# Substitutions in a minibinder against xylose isomerase

The target is a xylose isomerase from Planctomycetota, possibly just one domain of the protein: MNLEYAVDRLYEVGWLPMVGMELETLPDGRRYPSVLAVQREFARAGLELAIKHNLMFNCYRATWGPAGEPLDERHAADERHGTVVGACEREAAVYALAQLHEAQLRAAHSERQLASATA

The starting design is a minibinder of 84 residues: GPLRVEVIFEYDSRRGRDEIRLHSEQDRELTDDDLREVLDELPVLAAAFRSQFGPIRRVRARITGRGFDYDDAEVERMIEDFLQ

The site spans loops, strands and helices of the target. At one end, the target's loop residues Met56 and Phe57 meet nonpolar side chains from the binder's first two strands and first helix. That helix continues past the target's Arg61, Glu73 and Arg74, crosses the strand carrying Thr83, Val84 and Val85, and ends near the target's Met1, Tyr5, Tyr95 and Gln99.

All structures and outcomes here are computed, and none has been measured. Each mutant is built from and compared with the reference, the best design up to that point, which is initially the starting design.

## Asp34 to Tyr, Ala48 to Gly, Phe49 to Trp and Gln52 to Asn

Together, these substitutions in the first helix are predicted to be strongly deleterious. Tyr34 still touches the target's Met56, but Gly48 only grazes the strand where alanine rested against target Thr83 and Val84. Trp49 trades the target's Met1 for Gly86 while staying against Val85. Asn52 keeps the hydrogen bond to the target's Val85 backbone but loses the packing against Val84 and Val85. A looser fit along this strand, and glycine's tendency to destabilize helices, are plausible costs, though no single substitution can be blamed.

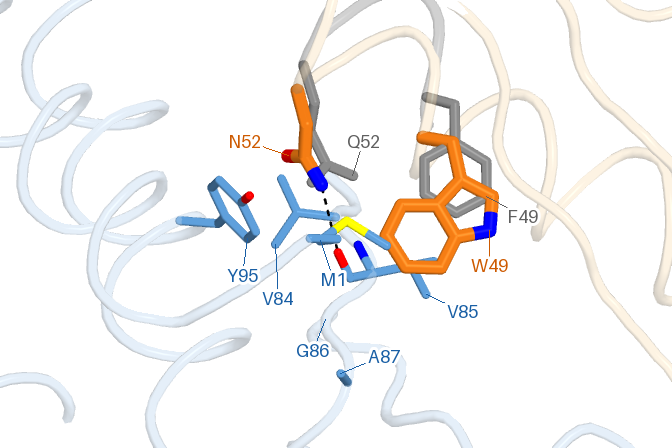
Gln52 to Asn and Phe49 to Trp, with old side chains in gray, new ones in orange, and target residues including Met1, Val84, Val85 and Tyr95 in blue. The close-ups each come from a single predicted structure, whose polar contacts are dashed; the text goes by what most predictions agree on, which may be fewer bonds.

## Tyr11 to Ala

Replacing Tyr11 with alanine in the first strand is predicted to be deleterious. Neither side chain makes steady contact with the target, and the mutant even gains a contact between binder Arg15 and target Tyr5. The interface does not explain the result; the ring may help support the binder's own fold.

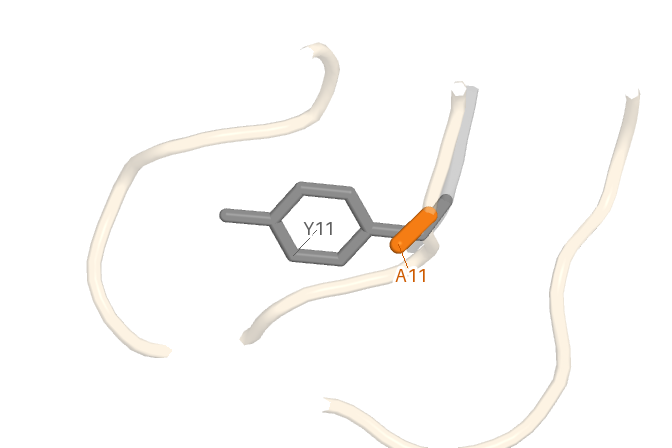
Tyr11 to Ala, with no target residue close enough to be drawn.

## Leu30 to Phe

Phenylalanine in place of Leu30 is predicted to be neutral. This loop position has no lasting contact with the target in either form, and it seems to accept one large nonpolar residue for another. Binder Val5 loses touch with target Met56 at no evident cost. The reference stays unchanged.

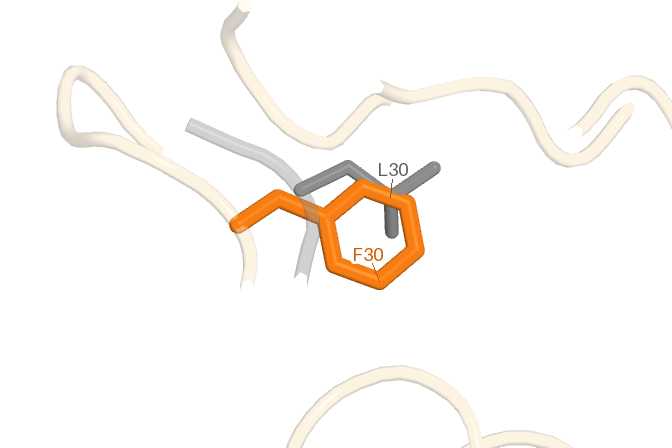
Leu30 to Phe, with no target residue near enough to appear.

## Gln52 to Trp

On its own, Gln52 to Trp is predicted to be strongly deleterious. Glutamine, late in the first helix, lies against the target's Val84, Val85 and Tyr95 and hydrogen-bonds to the Val85 backbone. The mutant cannot be placed reliably on the target, so its contacts are unknown. A rigid indole is probably a poor match for a space that suits a slender chain with a polar tip.

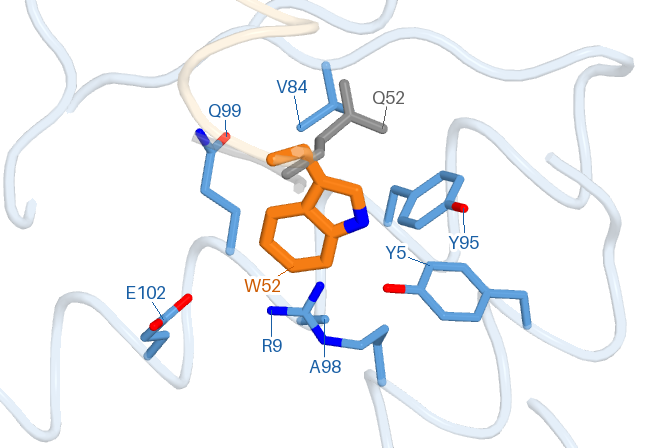
Gln52 to Trp, with target residues including Val84, Tyr95 and Gln99.

## Asp34 to Leu, Leu42 to Glu, Phe49 to Met and Gln52 to Met

This set of first-helix substitutions is also predicted to be strongly deleterious, and again no trustworthy arrangement of the complex emerges. In the reference, Asp34 touches target Met56, Leu42 touches target Phe57, and Phe49 touches target Met1 and Val85. Glu42 would put a charge beside a nonpolar ring, while Met52 lacks the amide that bonds to the target's Val85 backbone. Either could hurt, but the effects cannot be separated.

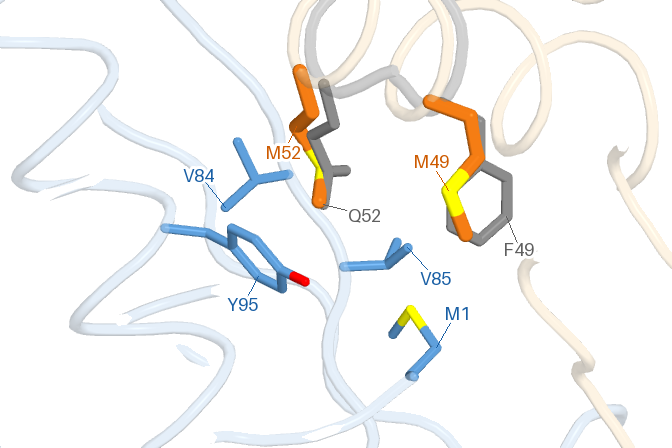
Gln52 to Met and Phe49 to Met, with target Met1, Val84, Val85 and Tyr95.

## Phe53 to His

The substitution of Phe53 by histidine, near the end of the first helix, is predicted to be neutral. Phenylalanine contacts the target's Met1 and Tyr5, whereas histidine contacts Tyr5 and Tyr95. A flat ring of similar size appears to serve equally well beside these tyrosines, even when it is more polar. The substitution is not carried forward.

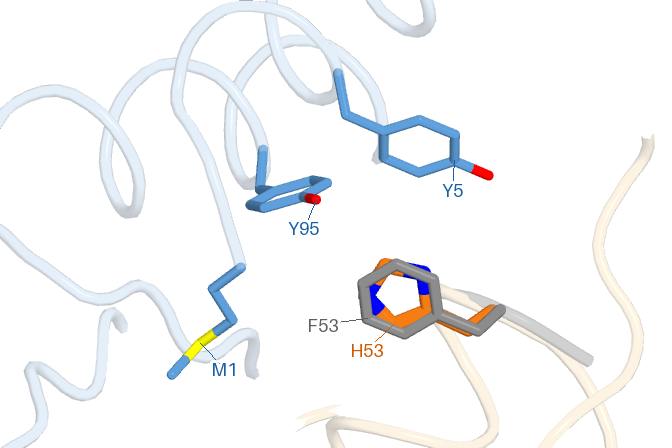
Phe53 to His, with target Met1, Tyr5 and Tyr95.

## Ile20 to Thr

In the second strand, Ile20 to Thr is predicted to be deleterious. Isoleucine rests against the target's Met1, which the smaller, more polar threonine hardly reaches. Contacts around target Met56 and Phe57 also rearrange, with binder Val5, Val7 and Asp34 losing some and Ser24 and Gln26 gaining others. Both residues suit a strand, so the loss of nonpolar bulk is the likelier cause.

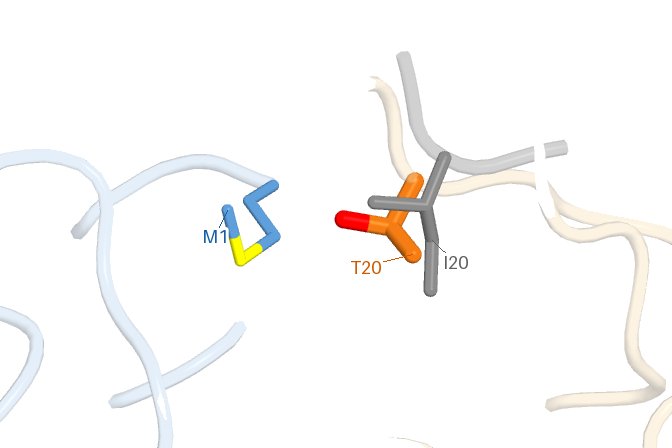
Ile20 to Thr, with target Met1.

## Leu3 to Ile, Val5 to Met, Glu37 to Ile and Phe53 to Trp

The combined mutant is predicted to be deleterious. In the first strand, Ile3 loses leucine's contact with target Met56, and Met5 keeps Met56 but loses target Phe57. In the first helix, Ile37 gives up a marginal contact with Met56, and Trp53 exchanges the target's Met1 for Tyr95 while retaining Tyr5. Thinner coverage of the target's Met56 loop may contribute, though this mutant does not isolate it.

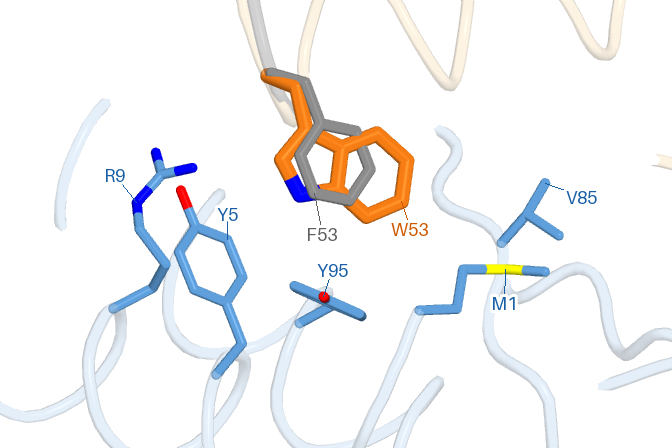
Phe53 to Trp, with target residues including Met1, Tyr5 and Tyr95.

## Leu3 to Tyr

Tyrosine at position 3 is predicted to be deleterious. It touches the target's Met56 just as leucine does, and binder Gln26 gains a hydrogen bond to the target's Leu55 backbone. The contacts therefore offer no explanation, beyond showing that a longer list of them need not mean a better design.

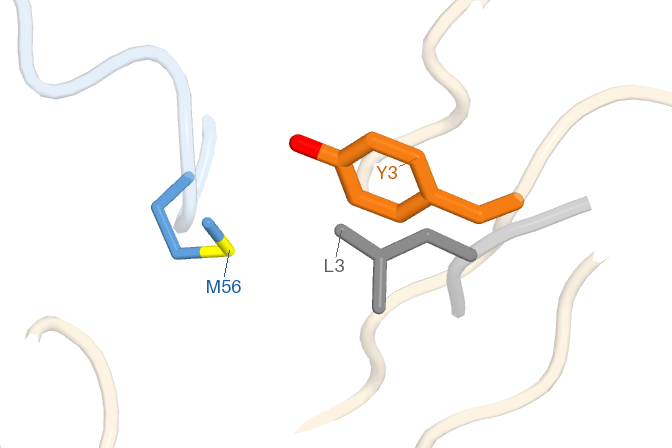
Leu3 to Tyr, with target Met56.

## Gly1 to Pro

Changing the binder's first residue from glycine to proline is predicted to be strongly beneficial, and this mutant becomes the reference. Neither residue makes steady contact with the target. The notable change is around the target's Arg74, which loses its hydrogen bond to the backbone of binder Asp40 and its contact with binder Val44. It bonds instead to the backbone of Phe82, in the binder's second helix. Proline restricts a backbone that glycine leaves flexible, but how that would produce this distant shift is unclear.

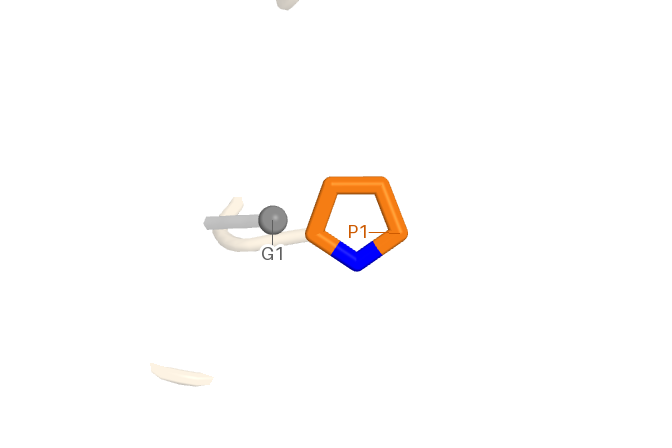
Gly1 to Pro, with no target residue within drawing range.

## Phe53 to Trp

Made alone on the Pro1 reference, Phe53 to Trp is predicted to be strongly deleterious. Phenylalanine now contacts the target's Tyr5 and Tyr95, and tryptophan keeps only Tyr5. Binder Leu3 and Val5 also lose target Met56, and binder Phe82 loses target Glu73. Since histidine is tolerated here and both tryptophan mutants fare poorly, the double ring may be too large to let the rest of the binder settle.

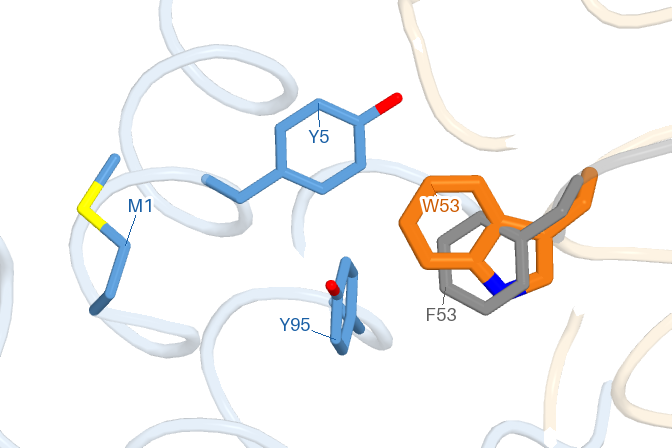
Phe53 to Trp, with target Met1, Tyr5 and Tyr95.

## Ser24 to Ala

Removing the hydroxyl of Ser24, in the second strand, is predicted to be strongly deleterious. Serine hydrogen-bonds to the backbone of the target's Met56, whereas alanine can only lean against Met56 and Phe57. Binder Leu3, Val5 and Val7 lose contacts with the same loop, and target Arg74 bonds to binder Asp40 again. A directional hydrogen bond probably positions the loop in a way that nonpolar contact cannot.

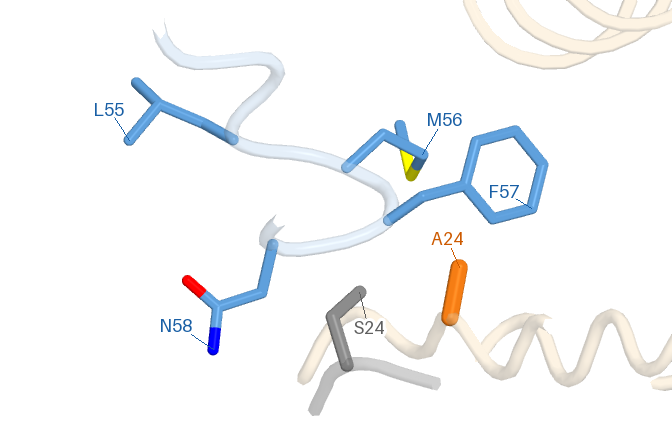
Ser24 to Ala, with target Leu55, Met56, Phe57 and Asn58.

## Val44 to Ala, Ala48 to Leu, Gln52 to Thr and Leu83 to Thr

These substitutions are jointly predicted to be deleterious. Ala44 loses valine's contacts with target Arg61 and Glu73, and Leu48 keeps target Thr83 but not Val84. Thr52 touches target Tyr95 and bonds through its backbone to target Arg9, but gives up the hydrogen bond to the target's Val85. Near the binder's C terminus, Thr83 loses leucine's contact with target Ala76. The damage is spread too widely to assign to one position.

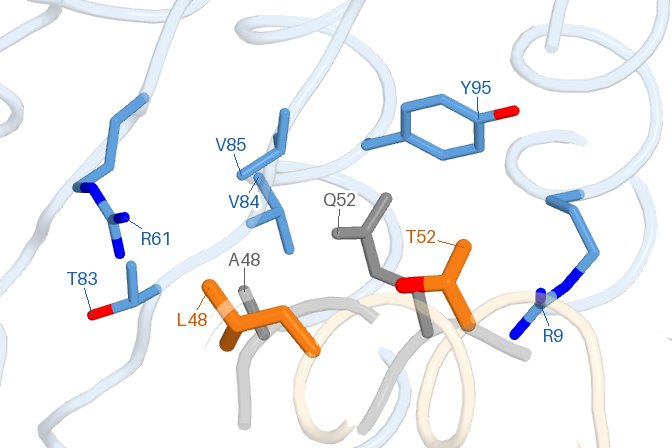
Gln52 to Thr and Ala48 to Leu, with target residues including Arg9, Thr83, Val84, Val85 and Tyr95.

## Arg15 to Asp, Asp18 to Glu, Leu45 to Tyr and Phe49 to Leu

This combination is predicted to be beneficial, and all of it passes into the new reference. Positions 15 and 18, in a loop and the second strand, have no steady target contacts before or after. In the first helix, Tyr45 keeps leucine's contacts with target Phe57 and Val85, extends to Asn54, Cys59 and Arg61, and hydrogen-bonds to Asn54 and Arg61. Leu49 retains target Val85 but releases Met1, and the backbone of binder Gln52 gains a bond to target Arg9.

A ring tipped with a hydroxyl suits this mixed nonpolar and polar surface, and the smaller Leu49, a helical turn away, may leave it room. Tyr45 is thus a plausible source of the gain, but it is never tested alone.

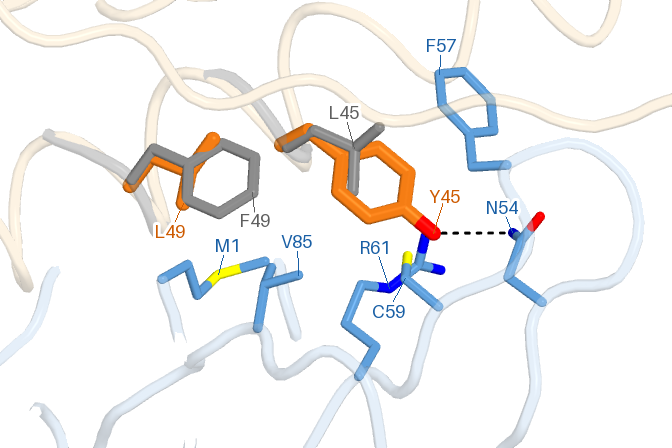
Leu45 to Tyr and Phe49 to Leu, with target Met1, Asn54, Phe57, Cys59, Arg61 and Val85.

## Glu41 to Asp, Ala48 to Val, Phe82 to Trp and Gln84 to Ser

Taken together, these changes are predicted to be strongly deleterious. Asp41 preserves the hydrogen bond to target Asn54 and the salt bridge to target Arg61, but the shorter chain no longer touches target Phe57. Val48 adds a contact with target Val85. The binder's C-terminal end, however, lets go: Trp82 loses target Glu73 and Arg74, and Ser84 loses Gln84's packing and backbone hydrogen bond with Arg74. That release may account for much of the penalty.

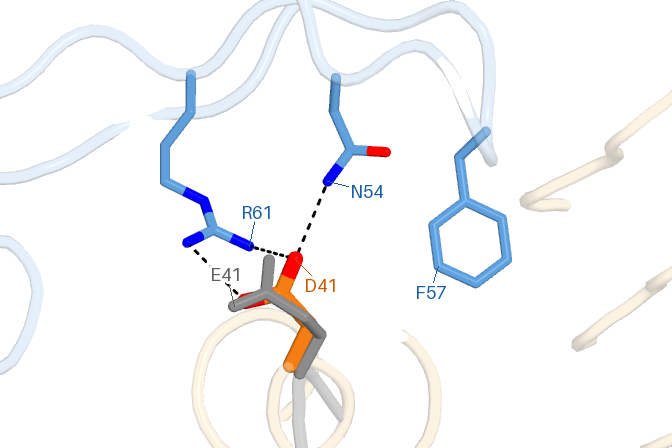
Glu41 to Asp, with target Asn54, Phe57 and Arg61.

## Phe82 to Trp

By itself, Phe82 to Trp is predicted to be strongly deleterious, so it could suffice to explain the previous result. Tryptophan here still touches the target's Glu73 and Arg74, but its backbone no longer hydrogen-bonds to Arg74. Binder Leu49 also loses target Val85, and binder Ser51 loses its bond to the target's Thr83 backbone. The larger ring may displace the binder's main chain, as the Arg74 bond disappears in both Trp82 mutants.

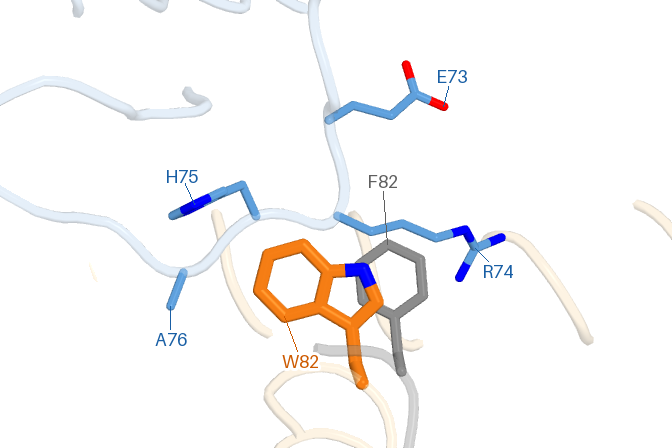
Phe82 to Trp, with target Glu73, Arg74, His75 and Ala76.

## Ile20 to Ala, Leu22 to Thr, Ser24 to Gly and Phe53 to Leu

Shrinking these side chains at once is predicted to be strongly deleterious. Along the second strand, Ala20 loses target Met1, Thr22 loses target Cys59 while gaining a bond to the target's Phe57 backbone, and Gly24 cannot make serine's bond to target Met56. In the first helix, Leu53 loses target Tyr95, Tyr45 loses its bond to target Asn54, and Glu41 comes close to the like-charged target Glu73. The result agrees with the single substitutions at positions 20 and 24 without apportioning the cost.

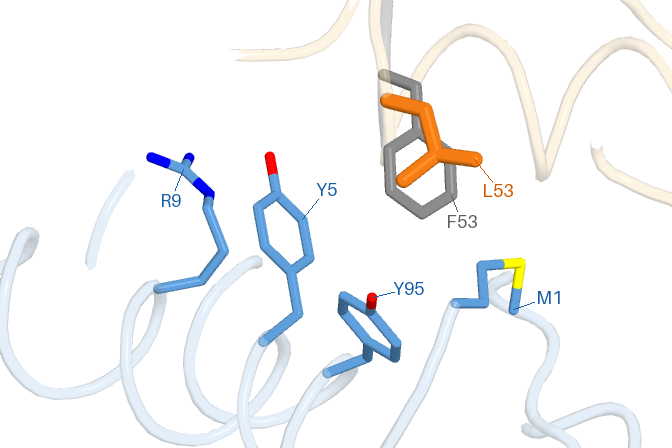
Phe53 to Leu, with target Met1, Tyr5, Arg9 and Tyr95.

## The final design

The best design carries Gly1 to Pro, Arg15 to Asp, Asp18 to Glu, Leu45 to Tyr and Phe49 to Leu. It is predicted to be much better than the start, and its interface is modelled with confidence.

Its sequence is: PPLRVEVIFEYDSRDGREEIRLHSEQDRELTDDDLREVLDELPVYAAALRSQFGPIRRVRARITGRGFDYDDAEVERMIEDFLQ

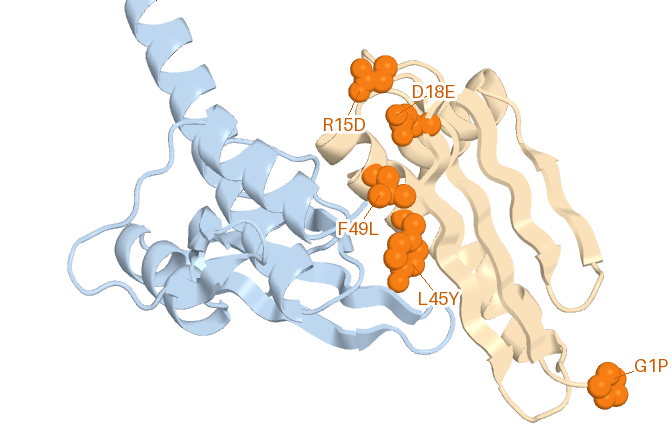
The final complex, with the target in pale blue, the binder in pale orange, and side chains that differ from the start as orange spheres.

## What this target wants from a binder

The predictions favor nonpolar cover for the target's Met56 and Phe57, supplied by binder Leu3, Val5, Val7, Leu22, Val38 and Leu42, with the hydroxyl of binder Ser24 bonding to that loop's backbone. They also favor a sizeable nonpolar residue at binder position 20, against target Met1.

Along the first helix, the preferred design has Glu41 and Tyr45 engaging target Asn54 and Arg61, and Ala48 and Leu49 lying against the strand from target Thr83 to Val85, although these positions vary only in groups. Glutamine is favored at binder position 52, bonding to the target's Val85 backbone, and a single ring at position 53, beside target Tyr5 and Tyr95. Binder Phe82 and Gln84 hold target Arg74 through their backbones.

The predictions argue against tryptophan at binder positions 52, 53 and 82, tyrosine at position 3, and trimming Ile20 or Ser24. They also favor proline at position 1 and keeping Tyr11, even though neither makes steady contact with the target.